# Substitutions in an antibody Fv against KaiB

The target was the circadian clock protein KaiB from Planctomycetia: MGEYTFTLYVAGDGELATRALANFDRLVRSRLPGRCTLTIVDVLRDPAAARRDRVVATPMLVRERPGPVIKILGDLSQDAKALNQLGLDGPAATPAGRAGSQGEDEV

The starting Fv, with its heavy chain (HC) and light chain (LC) each numbered sequentially: VH: QVQLQQSGAELVKPGASVKISCKASGYIFTVFSINWVKQRPGKGLEWIGQIDTKDGKTNYNGKFKGKATLTADKSSSTAYMQFSSLTSEDSAVYFCARALGIDFGYFSYWGQGTTLTVSS VL: DIQMTQTTSSLSASLGDRVSISCRASQDIDDDLNWYQQKPDGTVKLLIHYADKLQSGVPSRFSGSGFGTDYSLTITNLEQEDIATYFCQQGDELPYTFGAGTKLEIK

The two are predicted to dock like this:
Amino acid sequence: MGEYTFTLYVAGDGELATRALANFDRLVRSRLPGRCTLTIVDVLRDPAAARRDRVVATPMLVRERPGPVIKILGDLSQDAKALNQLGLDGPAATPAGRAGSQGEDEV
Amino acid sequence: QVQLQQSGAELVKPGASVKISCKASGYIFTVFSINWVKQRPGKGLEWIGQIDTKDGKTNYNGKFKGKATLTADKSSSTAYMQFSSLTSEDSAVYFCARALGIDFGYFSYWGQGTTLTVSS
Amino acid sequence: DIQMTQTTSSLSASLGDRVSISCRASQDIDDDLNWYQQKPDGTVKLLIHYADKLQSGVPSRFSGSGFGTDYSLTITNLEQEDIATYFCQQGDELPYTFGAGTKLEIK
């Protein structure tokens, strides 16, 4: 079980769903290896879940944990905005074990 | 345009092994799962199993456990199904098919099928 | 395993007709019922997913209905291109299972 839990609401398996899933992998999963889980909900199959979670449009990414709950509309194509909304754009979001030009927190 | 292009027909002897490929194009391979389906004349369609193309997790129909092995190669966008210890009961057309993920049981796009003939 | 039954193995109809193909599951499958078309050349195409959701690109003369254990595919205004075998399939639990198929011929 990962420290972060996400749900991605999609409507079928078309281009918007494909882009949202690919962008999640590129932006979020890559920064949280082994630390996150993603559940996919197809609102065409499960409209009750969409209503319970007040899904207003698809695709929509929901960070369930850690709190507070964060909802991001669209396909996550705007990298900086998505990362900022999820709190993954700060120095602590830099992948562990990489040495580079950015300072480490202990210094 | 989404396309699943399968490898060509195979003619093999009983006891042999075979590996059928399914090359995906027109979409991002690691976003969707691949399912495999067997079709024998007069026997309908049987689901063999599925693979999550991102992490390689598999689920098999118990009927095909130990017979079929599913793998995926992200770098070539290709899924594989390998059979071992072939018998005439394995003669069939085999399809690969795409699903949204391993928790989703509808197959939106299908390969063209690969005919396997096991003959002594 | 969930058994899927299509009691009609073949069906003859005329151009312009309306036909329905029945499918019964051995237990409630919570509307997770899909319909596929296999053309004479062997190509397979998804028509309907989740009982009544028309797949993108499928003509609106195809429709699905049913609930619980009893489902049907309806084709209106039959066209020559509708010559095919039609399979139902449940996606509710593993292993996924198919009906035996209903072959449609145009006389």

Every structure and every verdict on binding here came from a computed prediction of the interface, not from a measurement.

## Trial 1: HC Leu100Tyr/Tyr106Phe

HC Leu100Tyr/Tyr106Phe came out far behind in the prediction against the template, the best design so far and at this point the starting Fv. In CDR-H3, HC Leu100 had rested against target Asp13, while HC Tyr106 grazed target Gly12, Asp13 and Asp42. The variant could not be placed reliably, so either the added bulk or the missing hydroxyl may have been responsible.

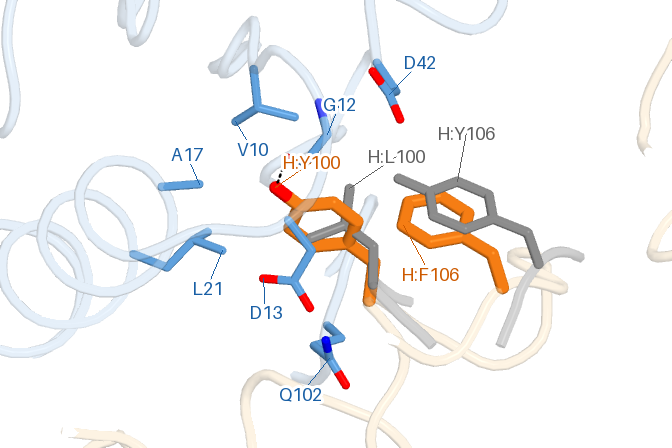
HC Leu100Tyr/Tyr106Phe near target Gly12, Asp13 and Asp42, with old side chains gray, new ones orange and target residues blue. These views use one predicted model apiece and draw its polar contacts as dashes; only those that persist from model to model count as bonds in the text.

## Trial 2: HC Phe32Ile/Ser108Pro

With HC Phe32Ile/Ser108Pro, the design fell far behind in the prediction. Both original residues had met target Asp13, HC Phe32 by packing from CDR-H1 and HC Ser108 by a hydrogen bond from CDR-H3. Isoleucine lacks the flat ring, and proline cannot donate a hydrogen bond. No dependable binding mode emerged to show which loss mattered.

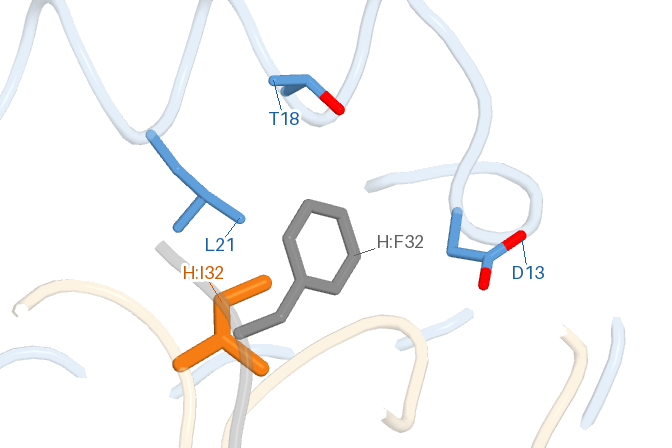
HC Phe32Ile, overlaid on the template's pose, with target Asp13, Thr18 and Leu21.

## Trial 3: HC Val31Ala/Leu100Met

HC Val31Ala/Leu100Met came out behind in the prediction. HC Val31 had covered Thr18, Leu21 and Ala22 on a target helix, but alanine reached only Leu21. HC Met100 kept target Asp13 and added Val10 and Gly12, while HC Phe32 traded Asp13 for Leu21. New hydrogen bonds appeared elsewhere, but perhaps could not offset the thinner cover on the helix.

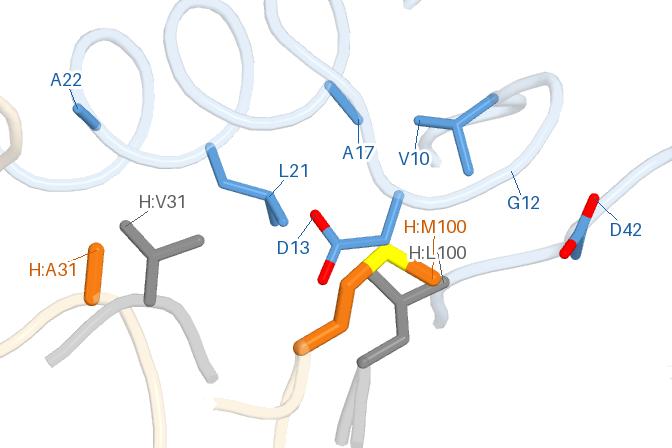
HC Val31Ala/Leu100Met with target Val10, Gly12, Asp13, Leu21 and Ala22.

## Trial 4: HC Phe32Tyr/Leu100Ile

The prediction also put HC Phe32Tyr/Leu100Ile behind the template. HC Tyr32 lay against target Leu21 instead of Asp13, and HC Ile100 extended its packing to Leu21 and Ile40. The Fv shifted, pulling HC Val31 off target Ala22 and breaking the salt bridge between HC Lys54 in CDR-H2 and target Asp25. Those losses may have outweighed the new hydrophobic contacts.

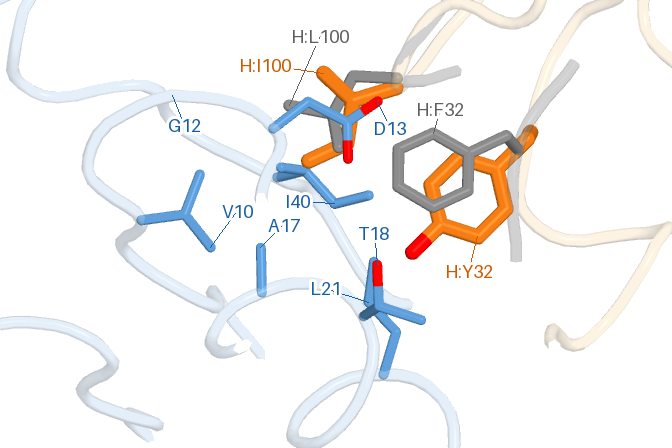
HC Phe32Tyr/Leu100Ile with target Asp13, Thr18, Leu21 and Ile40.

## Trial 5: HC Arg98Ser/Ser108Tyr

HC Arg98Ser/Ser108Tyr landed far behind in the prediction. Target Asp13 had received a salt bridge from HC Arg98 and a hydrogen bond from HC Ser108. The pair of substitutions removed the positive charge and put a large ring where a small donor had been. That plausibly left the carboxylate poorly partnered, though the modelled complex was too uncertain to tell.

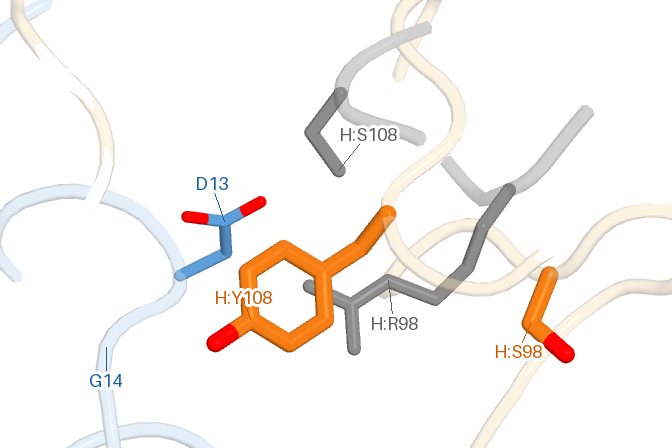
HC Arg98Ser/Ser108Tyr beside target Asp13 and Gly14.

## Trial 6: HC Tyr106Glu / LC Tyr50Gln

Combining HC Tyr106Glu with LC Tyr50Gln left the design far behind in the prediction. HC Tyr106 had sat near target Asp13 and Asp42, where a glutamate might be repelled. LC Tyr50, in CDR-L2, had leaned on target Arg45, a side chain well suited to aromatic partners. With both rings gone, the Fv found no trustworthy placement.

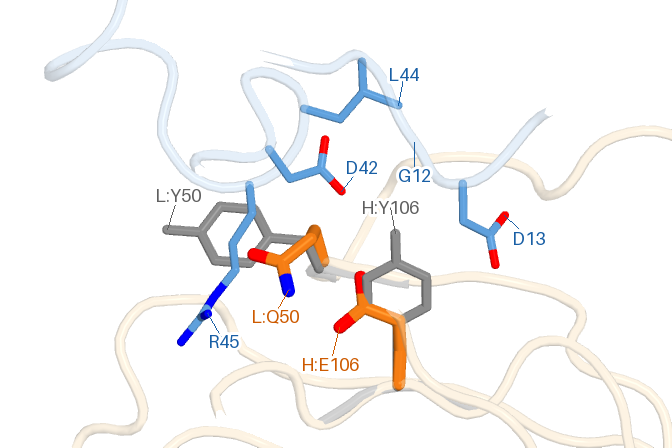
HC Tyr106Glu / LC Tyr50Gln, superimposed on the template's pose, with target Asp13, Asp42 and Arg45.

## Trial 7: LC Asp32Trp/Gly91Asp

LC Asp32Trp/Gly91Asp came out about level in the prediction, and the template was kept. In CDR-L1, LC Asp32 gave up its salt bridge to target Arg45, and tryptophan packed against that arginine instead. In CDR-L3, LC Gly91 had only brushed Arg45, but aspartate formed a salt bridge with it. One acidic partner seemingly stood in for another.

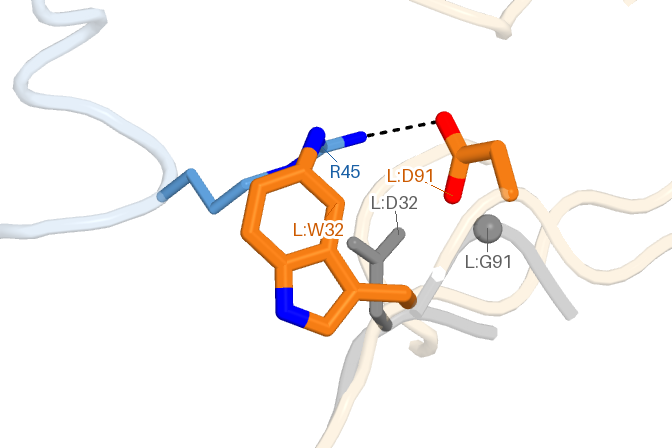
LC Asp32Trp/Gly91Asp around target Arg45.

## Trial 8: HC Phe32Met / LC Tyr50Gly

HC Phe32Met / LC Tyr50Gly finished behind in the prediction. HC Met32 preserved the packing on target Asp13 and added Thr18. LC Gly50, having no side chain, lost hold of target Arg45, although LC Lys53 settled against target Leu44. The missing tyrosine was the likelier cost, but neither change was tested alone.

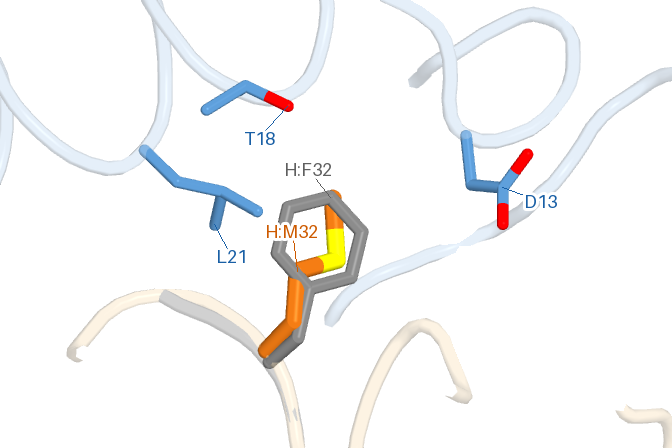
HC Phe32Met with target Asp13, Thr18 and Leu21.

## Trial 9: HC Phe104Lys / LC Asp32Ser

In the prediction, HC Phe104Lys / LC Asp32Ser came out behind. HC Phe104 had lain across Ile40 and Asp42 on a target strand. Lysine still touched Ile40 and hydrogen-bonded to its backbone, but lost Asp42. LC Ser32 offered target Arg45 a hydrogen bond, while LC Asp92 took over the salt bridge. Since the arginine kept an acidic partner, losing the broad phenyl ring probably mattered more.

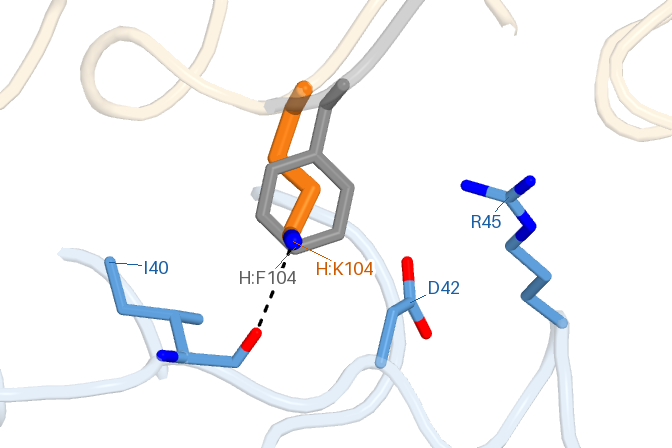
HC Phe104Lys with target Ile40, Asp42 and Arg45.

## Trial 10: HC Asp103Asn/Gly105Asn

HC Asp103Asn/Gly105Asn came out ahead in the prediction and became the template. HC Asp103 had made a backbone hydrogen bond to target Arg45, whereas asparagine bonded to the backbone of target Ile40. HC position 105 made no lasting contact before or after, and HC Arg98 lost its salt bridge to target Asp13. These contacts did not clearly explain the gain. Removing a negative charge near an acidic surface may have helped, as may stiffening CDR-H3 by replacing a glycine.

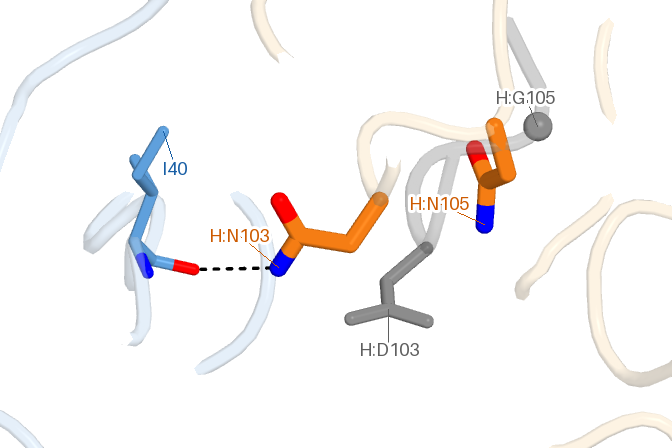
HC Asp103Asn/Gly105Asn near target Ile40.

## Trial 11: HC Val31Trp / LC Lys53Arg

Against the new template, HC Val31Trp / LC Lys53Arg fell behind in the prediction. HC Trp31 kept target Leu21, left Thr18 and Ala22, reached Phe24, Arg29 and Leu38, and hydrogen-bonded to Asp25. LC Arg53 pressed on target Leu44, which lysine had only skimmed. The Fv moved, restoring the bridge from HC Arg98 to target Asp13 but separating HC Phe32 from Asp13 and HC Lys54 from Asp25. The large ring may have gained its contacts at its neighbors' expense.

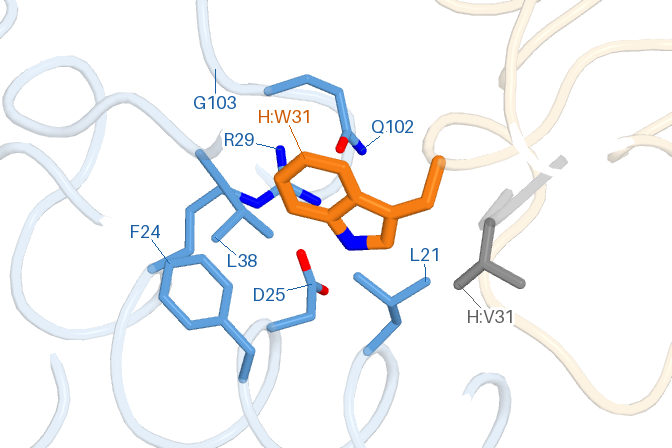
HC Val31Trp with target Leu21, Phe24, Asp25, Arg29 and Leu38.

## Trial 12: HC Ile102Phe / LC Asp31Asn

HC Ile102Phe / LC Asp31Asn moved ahead in the prediction, and both substitutions joined the template. Neither position, in CDR-H3 and CDR-L1 respectively, touched the target consistently before or after, so direct contacts offered no explanation. An effect on loop shape, or the removal of another negative charge, was possible.

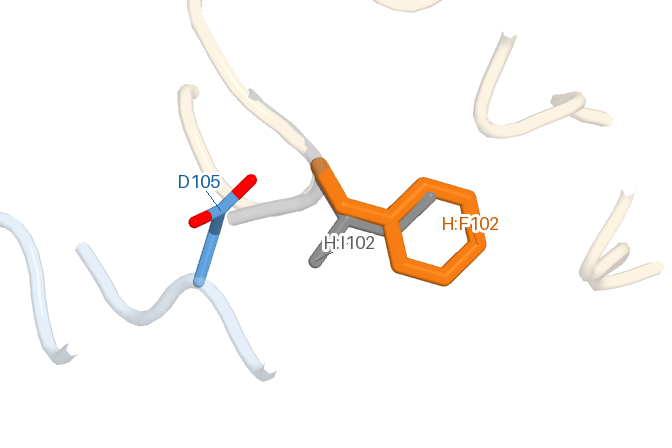
HC Ile102Phe with target Asp105.

## Trial 13: HC Ser108His / LC Asp32Trp

The prediction placed HC Ser108His / LC Asp32Trp far behind. The substitutions replaced the serine bonded to target Asp13 and an aspartate paired with target Arg45, and the model gave no reliable arrangement. LC Trp32 had been tolerated earlier, but alongside a compensating LC Asp91. HC Ser108 had now been changed to proline, tyrosine and histidine with equally poor outcomes, suggesting a need for a small donor, although it was never changed alone.

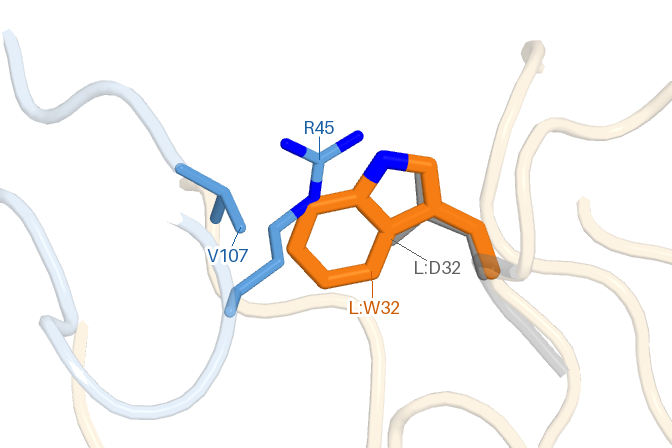
LC Asp32Trp, laid onto the template's pose, with target Arg45 and Val107.

## Trial 14: HC Gly101Arg/Asn103Leu

HC Gly101Arg/Asn103Leu ended up behind in the prediction. HC Gly101 had lightly touched target Leu21 and Ile40. Arginine formed a salt bridge with target Asp25 but also approached the positively charged Arg29. HC Asn103 no longer held a persistent contact in this template, while leucine packed against target Ile40. Charge repulsion, or the loss of glycine's backbone freedom, may have outweighed both additions.

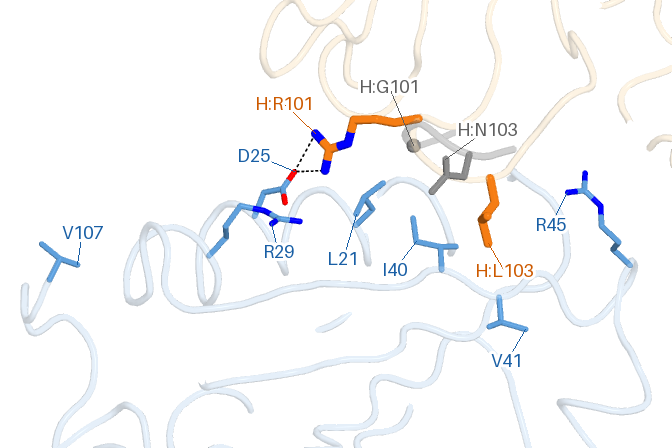
HC Gly101Arg/Asn103Leu with target Leu21, Asp25, Arg29 and Ile40.

## Trial 15: HC Lys54Glu/Asn103Leu

HC Lys54Glu/Asn103Leu came out far behind in the prediction. HC Lys54 had lain along target Asp25 and Arg29, forming a salt bridge with the former. Glutamate engaged neither, despite the arginine's opposite charge, and HC Leu103 made no stable contact. HC Phe104 also lost target Val10, and LC Tyr50 lost a hydrogen bond to target Asp42. Because HC Asn103Leu had appeared in a milder setback, the charge reversal beside Asp25 was the stronger suspect.

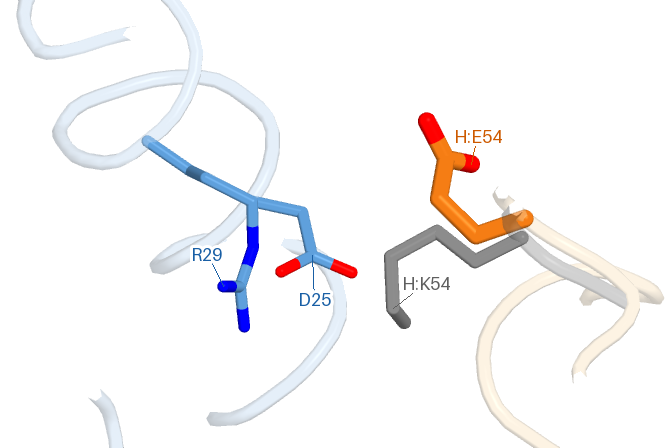
HC Lys54Glu with target Asp25 and Arg29.

## What the predictions favored against KaiB

The best design came from trial 12 and carried HC Ile102Phe/Asp103Asn/Gly105Asn with LC Asp31Asn. It came out far ahead of the starting Fv in the prediction, with moderate confidence in the modelled interface.

Its sequence: VH: QVQLQQSGAELVKPGASVKISCKASGYIFTVFSINWVKQRPGKGLEWIGQIDTKDGKTNYNGKFKGKATLTADKSSSTAYMQFSSLTSEDSAVYFCARALGFNFNYFSYWGQGTTLTVSS VL: DIQMTQTTSSLSASLGDRVSISCRASQDIDNDLNWYQQKPDGTVKLLIHYADKLQSGVPSRFSGSGFGTDYSLTITNLEQEDIATYFCQQGDELPYTFGAGTKLEIK

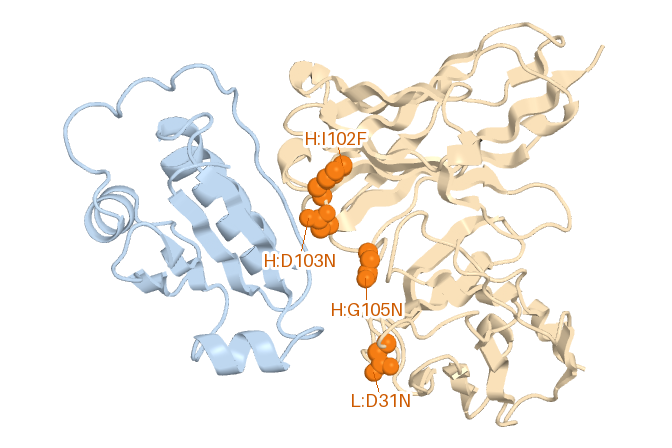
The whole final complex, with the target pale blue, the binder pale orange and side chains that differ from the start as orange spheres.

Since substitutions came in pairs, preferences at single positions remained inferences. On the target helix, the predictions favored medium-sized hydrophobic residues, HC Ile28 and Val31, over Thr18, Leu21 and Ala22, with the positive HC Lys54 beside Asp25. Around target Asp13, they favored the ring of HC Phe32, the aliphatic HC Leu100 and the small hydroxyl of HC Ser108. HC Phe104 supplied a broad aromatic face for target Val10, Asp13, Ile40 and Asp42.

Target Arg45 suited an acidic partner whose exact position could vary, with LC Asp30 and Asp32 serving in the final design. The predictions also favored LC Tyr50, which packed against target Leu44 and Arg45 and hydrogen-bonded to Asp42.

Designs fared worse when they shrank or enlarged HC Val31, replaced HC Ser108 or the interface aromatics, or put acids near target Asp13 and Asp25. Extra contacts alone did not ensure a better prediction. Both gains left the main contact residues in place and changed nearby loop positions, each time turning an aspartate into an asparagine.